Fitting a nanobody to an archaeal hydrogenase maturation protease

How does a binder grip a surface that mixes greasy side chains with charged ones? On this hydrogenase maturation protease from a Candidatus Diapherotrites archaeon, the site is a helix bearing lysines, histidines and nonpolar residues, flanked by a loop, a strand and another helix. Covering nonpolar surface generally pays, whereas taking water from a polar group costs energy unless it finds a new partner.

Target sequence: MEASNGKKQVLVFGNPLIENDSIALKVAHFIHKKNGSSFAFEFVNSPEELEKYGKELLIMDAVNGLDRVQVLESLDSIRLAPRITTHDFDLAFNLKLLEKTKRIDKVRIIAIPQEMSVQMAVFSVEKLLKRMKKAK

Starting nanobody (VHH): QVQLVESGGGLVQAGGSLRLSCAASGSTEDLFQRGWYRQAPGKERELVAAIGFIFNYKYYADSVKGRFTISRDNAKNTVYLQMNSLKPEDTAVYYCAASTLDGDTNYWGQGTQVTVSS

Nothing here is measured in a laboratory: both the structures and the verdict on each change are computed. Numbering runs sequentially along each chain and follows no antibody scheme. All mutations are in the nanobody, and each variant is compared with the template, meaning the best design so far.

In the starting model, the nanobody's CDR1 meets the target's 25–33 helix through E29, D30 and F32. In CDR2, I54 lies on that helix, F55 spans helix and strand, Y57 spans strand and loop, and Y59 joins framework L47 against the loop. CDR3 reaches the helix through L101.

What does Y57H, a smaller aromatic ring in CDR2, do to the starting design?

Prediction: Y57H is predicted to impair binding, so the template stays. The tyrosine rests against target P16 and F43, while the histidine variant cannot be placed reliably on the target. Proline and phenylalanine offer nonpolar faces, which a smaller, more polar ring probably covers less well.

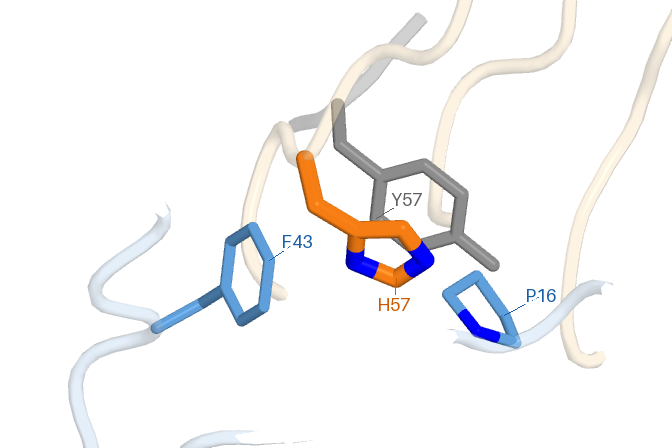
Y57H beside target P16 and F43, with the old side chain in gray, the new one in orange and target residues in blue. These views use one predicted model apiece and draw its polar contacts as dashes; the description keeps to bonds found in a majority of the models.

How does L101N in CDR3 fare?

Prediction: This variant is a poorer predicted binder and is dropped. Leucine lies against target K26 and H29, and with asparagine the modelled complex becomes uncertain. The two side chains are similar in size, so the trouble may be a polar amide shielded from water without a hydrogen-bond partner.

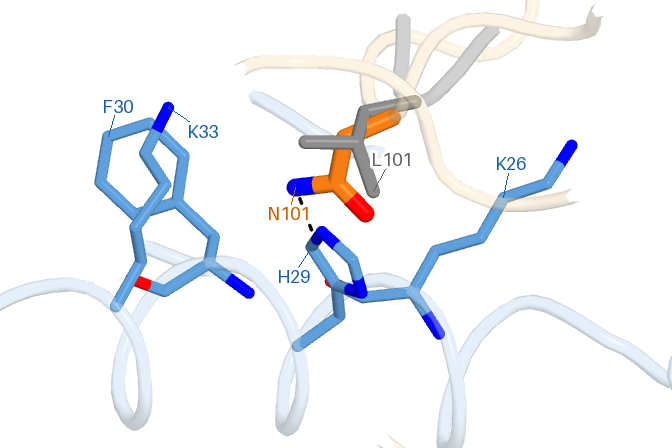
L101N with target K26, H29, F30 and K33.

What follows from G103W, which puts the largest side chain into CDR3?

Prediction: The mutation is computed to be unfavorable, and glycine is retained. G103 only grazes target K26, and the tryptophan variant has no dependable placement. The indole may not fit, or the loop may need a backbone shape that glycine adopts more easily than other residues.

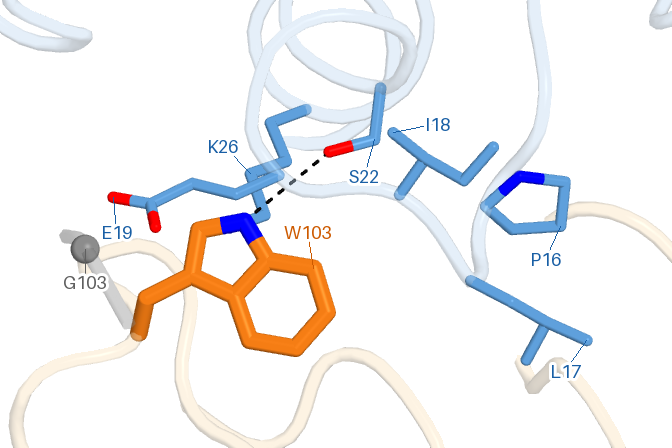
G103W with target P16, L17, I18, E19, S22 and K26.

What happens when Y57N replaces the CDR2 ring with an amide?

Prediction: Predicted affinity is lower, and Y57 stays. Where tyrosine covers target P16 and F43, asparagine leaves no trustworthy complex to inspect. Together with the histidine result, this suggests that the patch prefers a broad, largely nonpolar ring to a smaller polar group.

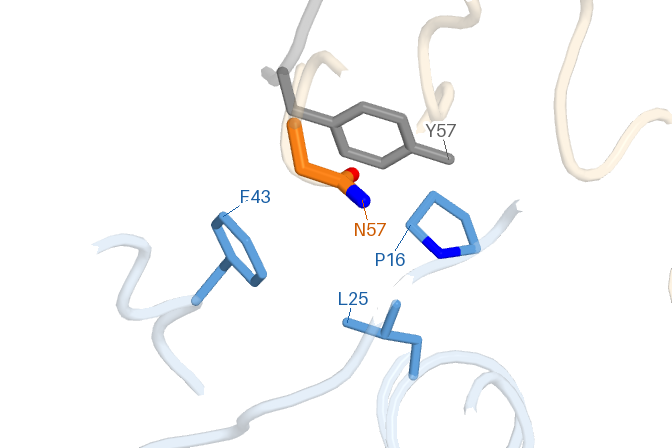
Y57N with target P16, L25 and F43.

What is the effect of L101G, which removes a CDR3 side chain altogether?

Prediction: Predicted binding is essentially unchanged, and the template keeps its leucine. Leucine's close contact with target K26 and H29 gives way to glancing contact with those residues and V118. Its packing therefore seems dispensable here, which supports the idea that asparagine suffers from the polar group it adds.

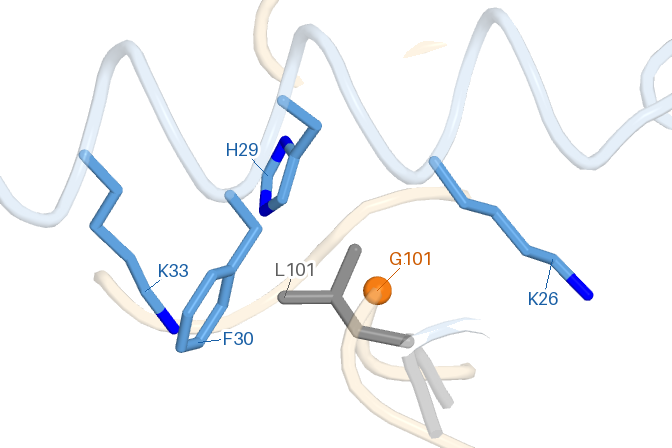
L101G with target K26, H29, F30 and K33.

How does the design respond to F32D in CDR1?

Prediction: F32D is a predicted loss and is not kept. The phenylalanine nestles among target P16, L25, K26 and H29, but the aspartate variant has no well-defined binding position. Although a carboxylate could in principle pair with K26, it would probably sit partly buried next to proline and leucine, unable to fill the ring's space.

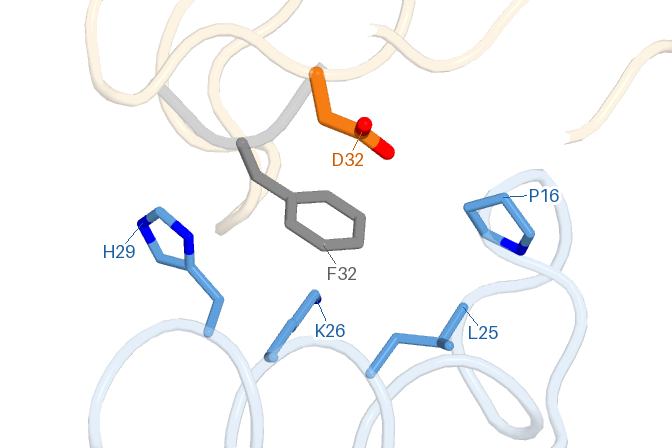
F32D with target P16, L25, K26 and H29.

What comes of I54L, an exchange of isomers in CDR2?

Prediction: I54L is predicted to improve binding and enters the template. Both residues lie against target H29 and H32, so the contacts alone do not explain the gain. Leucine branches farther from the backbone than isoleucine, which may let it settle more comfortably against the histidine rings.

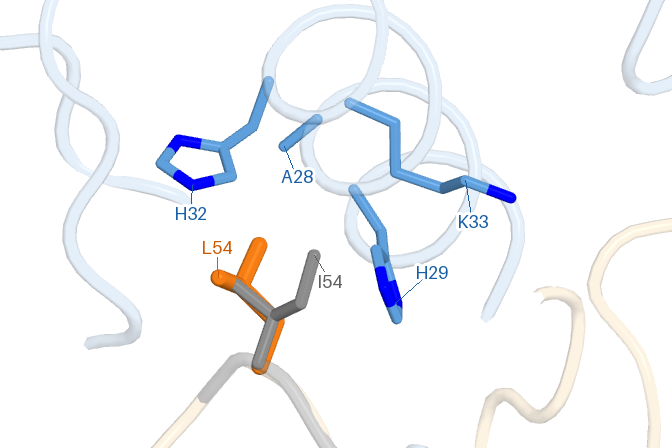
I54L with target A28, H29, H32 and K33.

And the reverse exchange, L31I, in CDR1?

Prediction: This mutation is computed to be favorable, and the template now carries I54L/L31I. Either side chain merely brushes target H29, leaving no direct explanation at the interface. An effect on the shape of CDR1, beside the nanobody's F32, is possible.

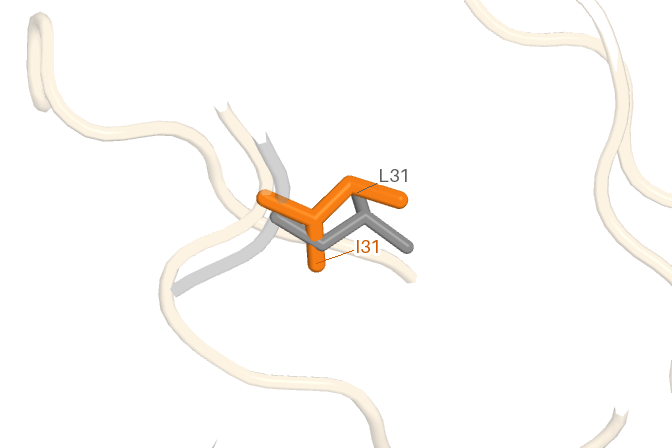
L31I, with no target residue close enough to be drawn.

What does L101K, a positive charge in CDR3, do to this template?

Prediction: Predicted affinity is far lower, and the mutation is discarded. Leucine now contacts target F30 as well as K26 and H29, whereas the lysine variant cannot be docked with any confidence. Its charge would likely be repelled by K26 and poorly solvated beside F30. Across the substitutions at 101, adding a polar or charged group appears more costly than having no side chain.

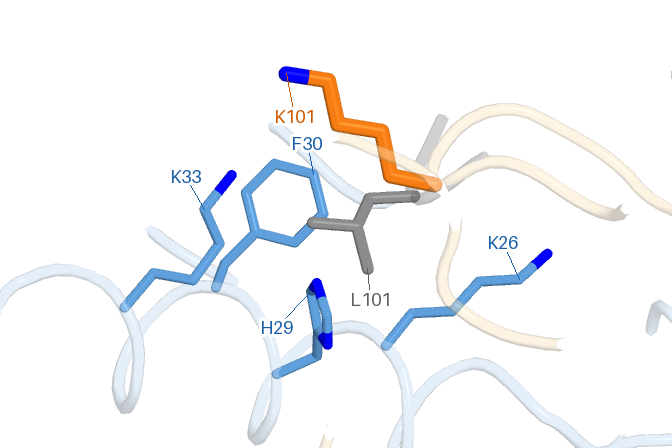
L101K with target K26, H29, F30 and K33.

How does Y59H in CDR2 compare with the template?

Prediction: The change is computed to be about neutral, so Y59 remains. Histidine leans on target L17 just as tyrosine does, though elsewhere the nanobody's F32 loses a contact with target S22. The same substitution is a predicted loss at 57, so position 59 seems the less demanding of the two.

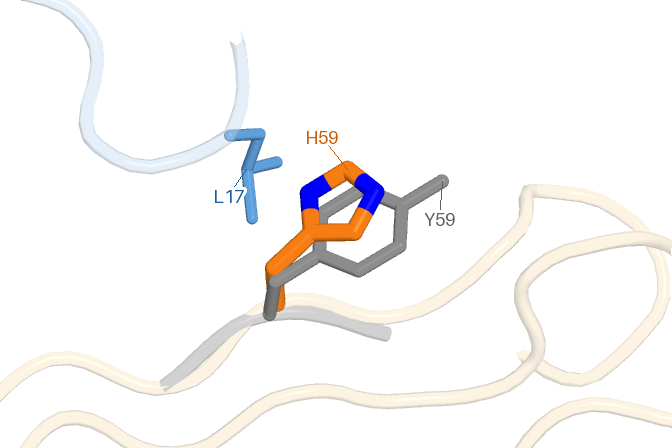
Y59H with target L17.

What results from pairing a CDR2 and a CDR3 mutation in Y57V/T100W?

Prediction: The pair is a large predicted loss, and neither mutation is adopted. In the template, Y57 covers target P16 and F43 while T100 just skims K26; the variant yields no credible arrangement of the complex. Losing the ring fits the earlier results at 57, but tryptophan could also crowd CDR3, and the blame cannot be divided.

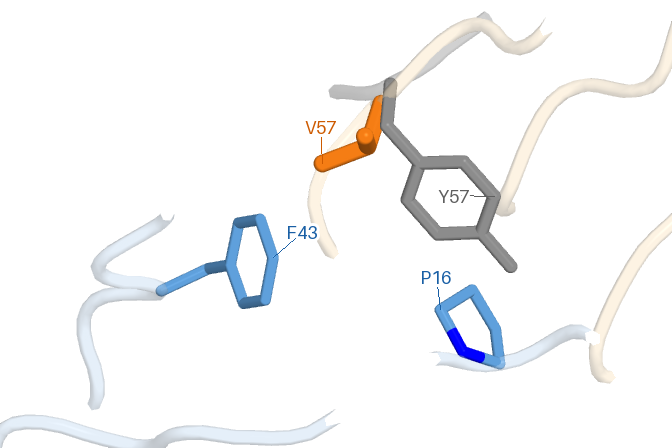
The Y57V mutation with target P16 and F43.

What happens when L54N makes this CDR2 position polar?

Prediction: L54N is predicted to impair binding, and leucine stays. Leucine sits against target H29 and H32, whereas asparagine contacts H29 and K33 and makes a backbone hydrogen bond with H32. The nanobody also shifts, and its F55 picks up target V12, H29 and E42. Meanwhile its E29 and D30 lose their hydrogen bond and salt bridge to target K33, and its F32 leaves target P16. The new contacts apparently fail to repay what the shift costs CDR1.

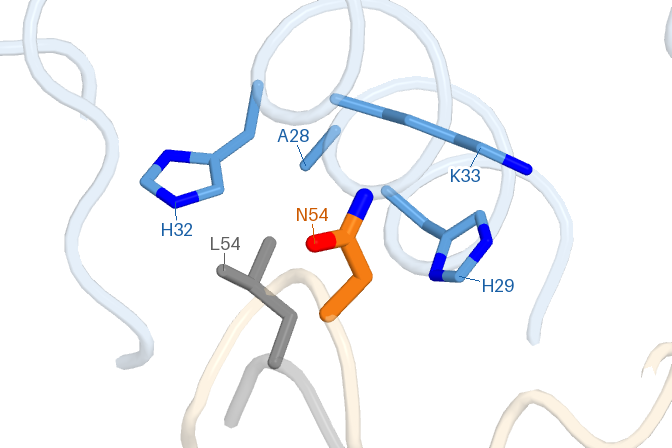
L54N with target A28, H29, H32 and K33.

What is the effect of D30Y, an aromatic residue for an acid in CDR1?

Prediction: The variant is a better predicted binder, and D30Y joins the template. Aspartate forms a salt bridge with target K33; tyrosine gives that up and lies against both K33 and target F30. An exposed salt bridge is often worth little because water competes for both charges. A ring covering the phenylalanine and the lysine's hydrocarbon stem plausibly offers more.

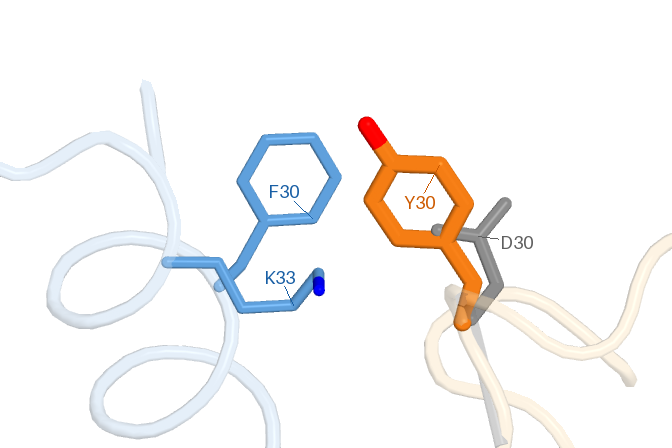
D30Y with target F30 and K33.

How does D102F in CDR3 turn out?

Prediction: D102F is a predicted gain and is carried forward. Aspartate makes only marginal contact with target Q119, while phenylalanine fits against target F30, V118 and Q119. The ring probably helps by covering nonpolar surface that the acid leaves unused, extending the interface onto the neighboring helix.

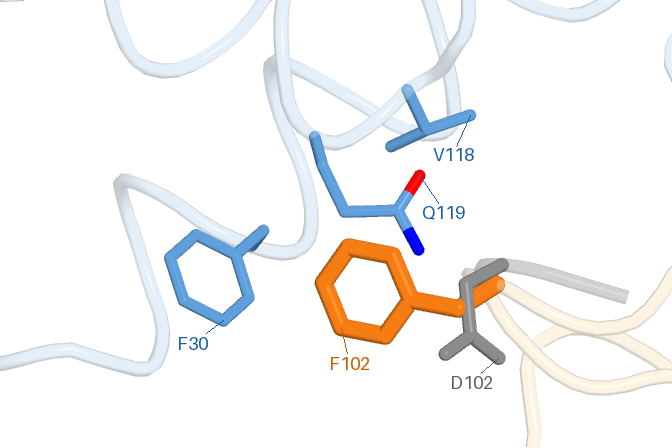
D102F with target F30, V118 and Q119.

What follows from shortening side chains in CDR1 and CDR3 with E29D/T100G?

Prediction: The combination is computed to be unfavorable, so the template is unchanged. The nanobody's E29 rests against target K33 and makes a backbone hydrogen bond with it, but D29 here is left with only a faint contact. Position 100 grazes target K26 as either threonine or glycine. The lost bond may matter, and glycine may loosen CDR3, but this variant does not separate the two mutations.

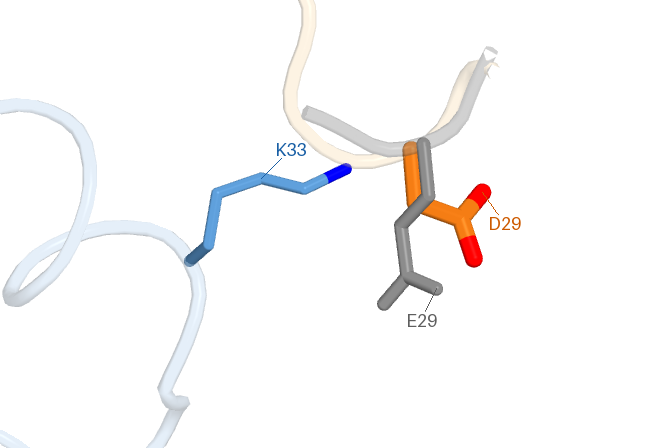
The E29D mutation of E29D/T100G with target K33.

What does the same aspartate do with another partner, in E29D/R34M?

Prediction: Predicted affinity is higher, and both mutations enter the template. This time D29 keeps the backbone hydrogen bond with target K33, though it lacks the glutamate's packing. CDR1 position 34 has no steady target contact as arginine or methionine, so any effect there is presumably indirect. Neither mutation is tested alone and neither can take the credit, but aspartate at 29 is evidently compatible with the bond.

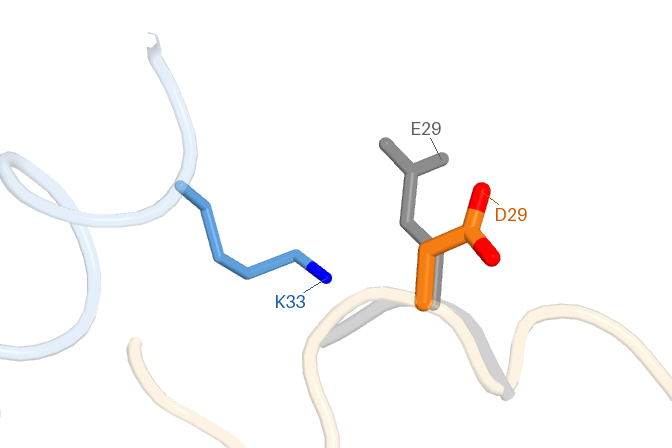
The E29D mutation of E29D/R34M with target K33.

The best design overall carries E29D/D30Y/L31I/R34M/I54L/D102F. It is a far better predicted binder than the start, and its interface is modelled with confidence.

Final nanobody: QVQLVESGGGLVQAGGSLRLSCAASGSTDYIFQMGWYRQAPGKERELVAAIGFLFNYKYYADSVKGRFTISRDNAKNTVYLQMNSLKPEDTAVYYCAASTLFGDTNYWGQGTQVTVSS

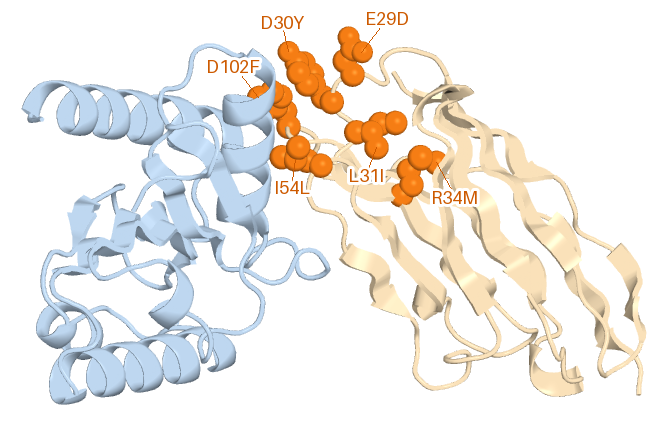
The whole final complex, with the target in pale blue, the nanobody in pale orange and side chains that differ from the start as orange spheres.

What, then, does this target want from a binder? The predictions favor aromatic and aliphatic cover along its helix and the adjoining surfaces. The nanobody's F32 sits among target P16, S22, L25, K26 and H29, and its Y57 covers target P16 and F43. Leucine is the preferred residue tried at 54, against target H29 and H32. Rings at 30 and 102 are favored over acids around target F30, while position 29 supplies a backbone hydrogen bond to target K33.

The nanobody's F55, against target L25, A28 and F43, and its L47, against target L17, also contribute contacts, though their preferences are untested. So is the effect of its D104 lying near the like-charged target E19. Position 59 accepts tyrosine or histidine, and 101 accepts leucine or glycine.

The predictions argue against an acid at 32, smaller polar residues at 57, asparagine at 54, tryptophan at 103, and asparagine or especially lysine at 101. Despite the lysines and histidines on this site, they mostly favor fitting nonpolar surface against it over adding polar groups.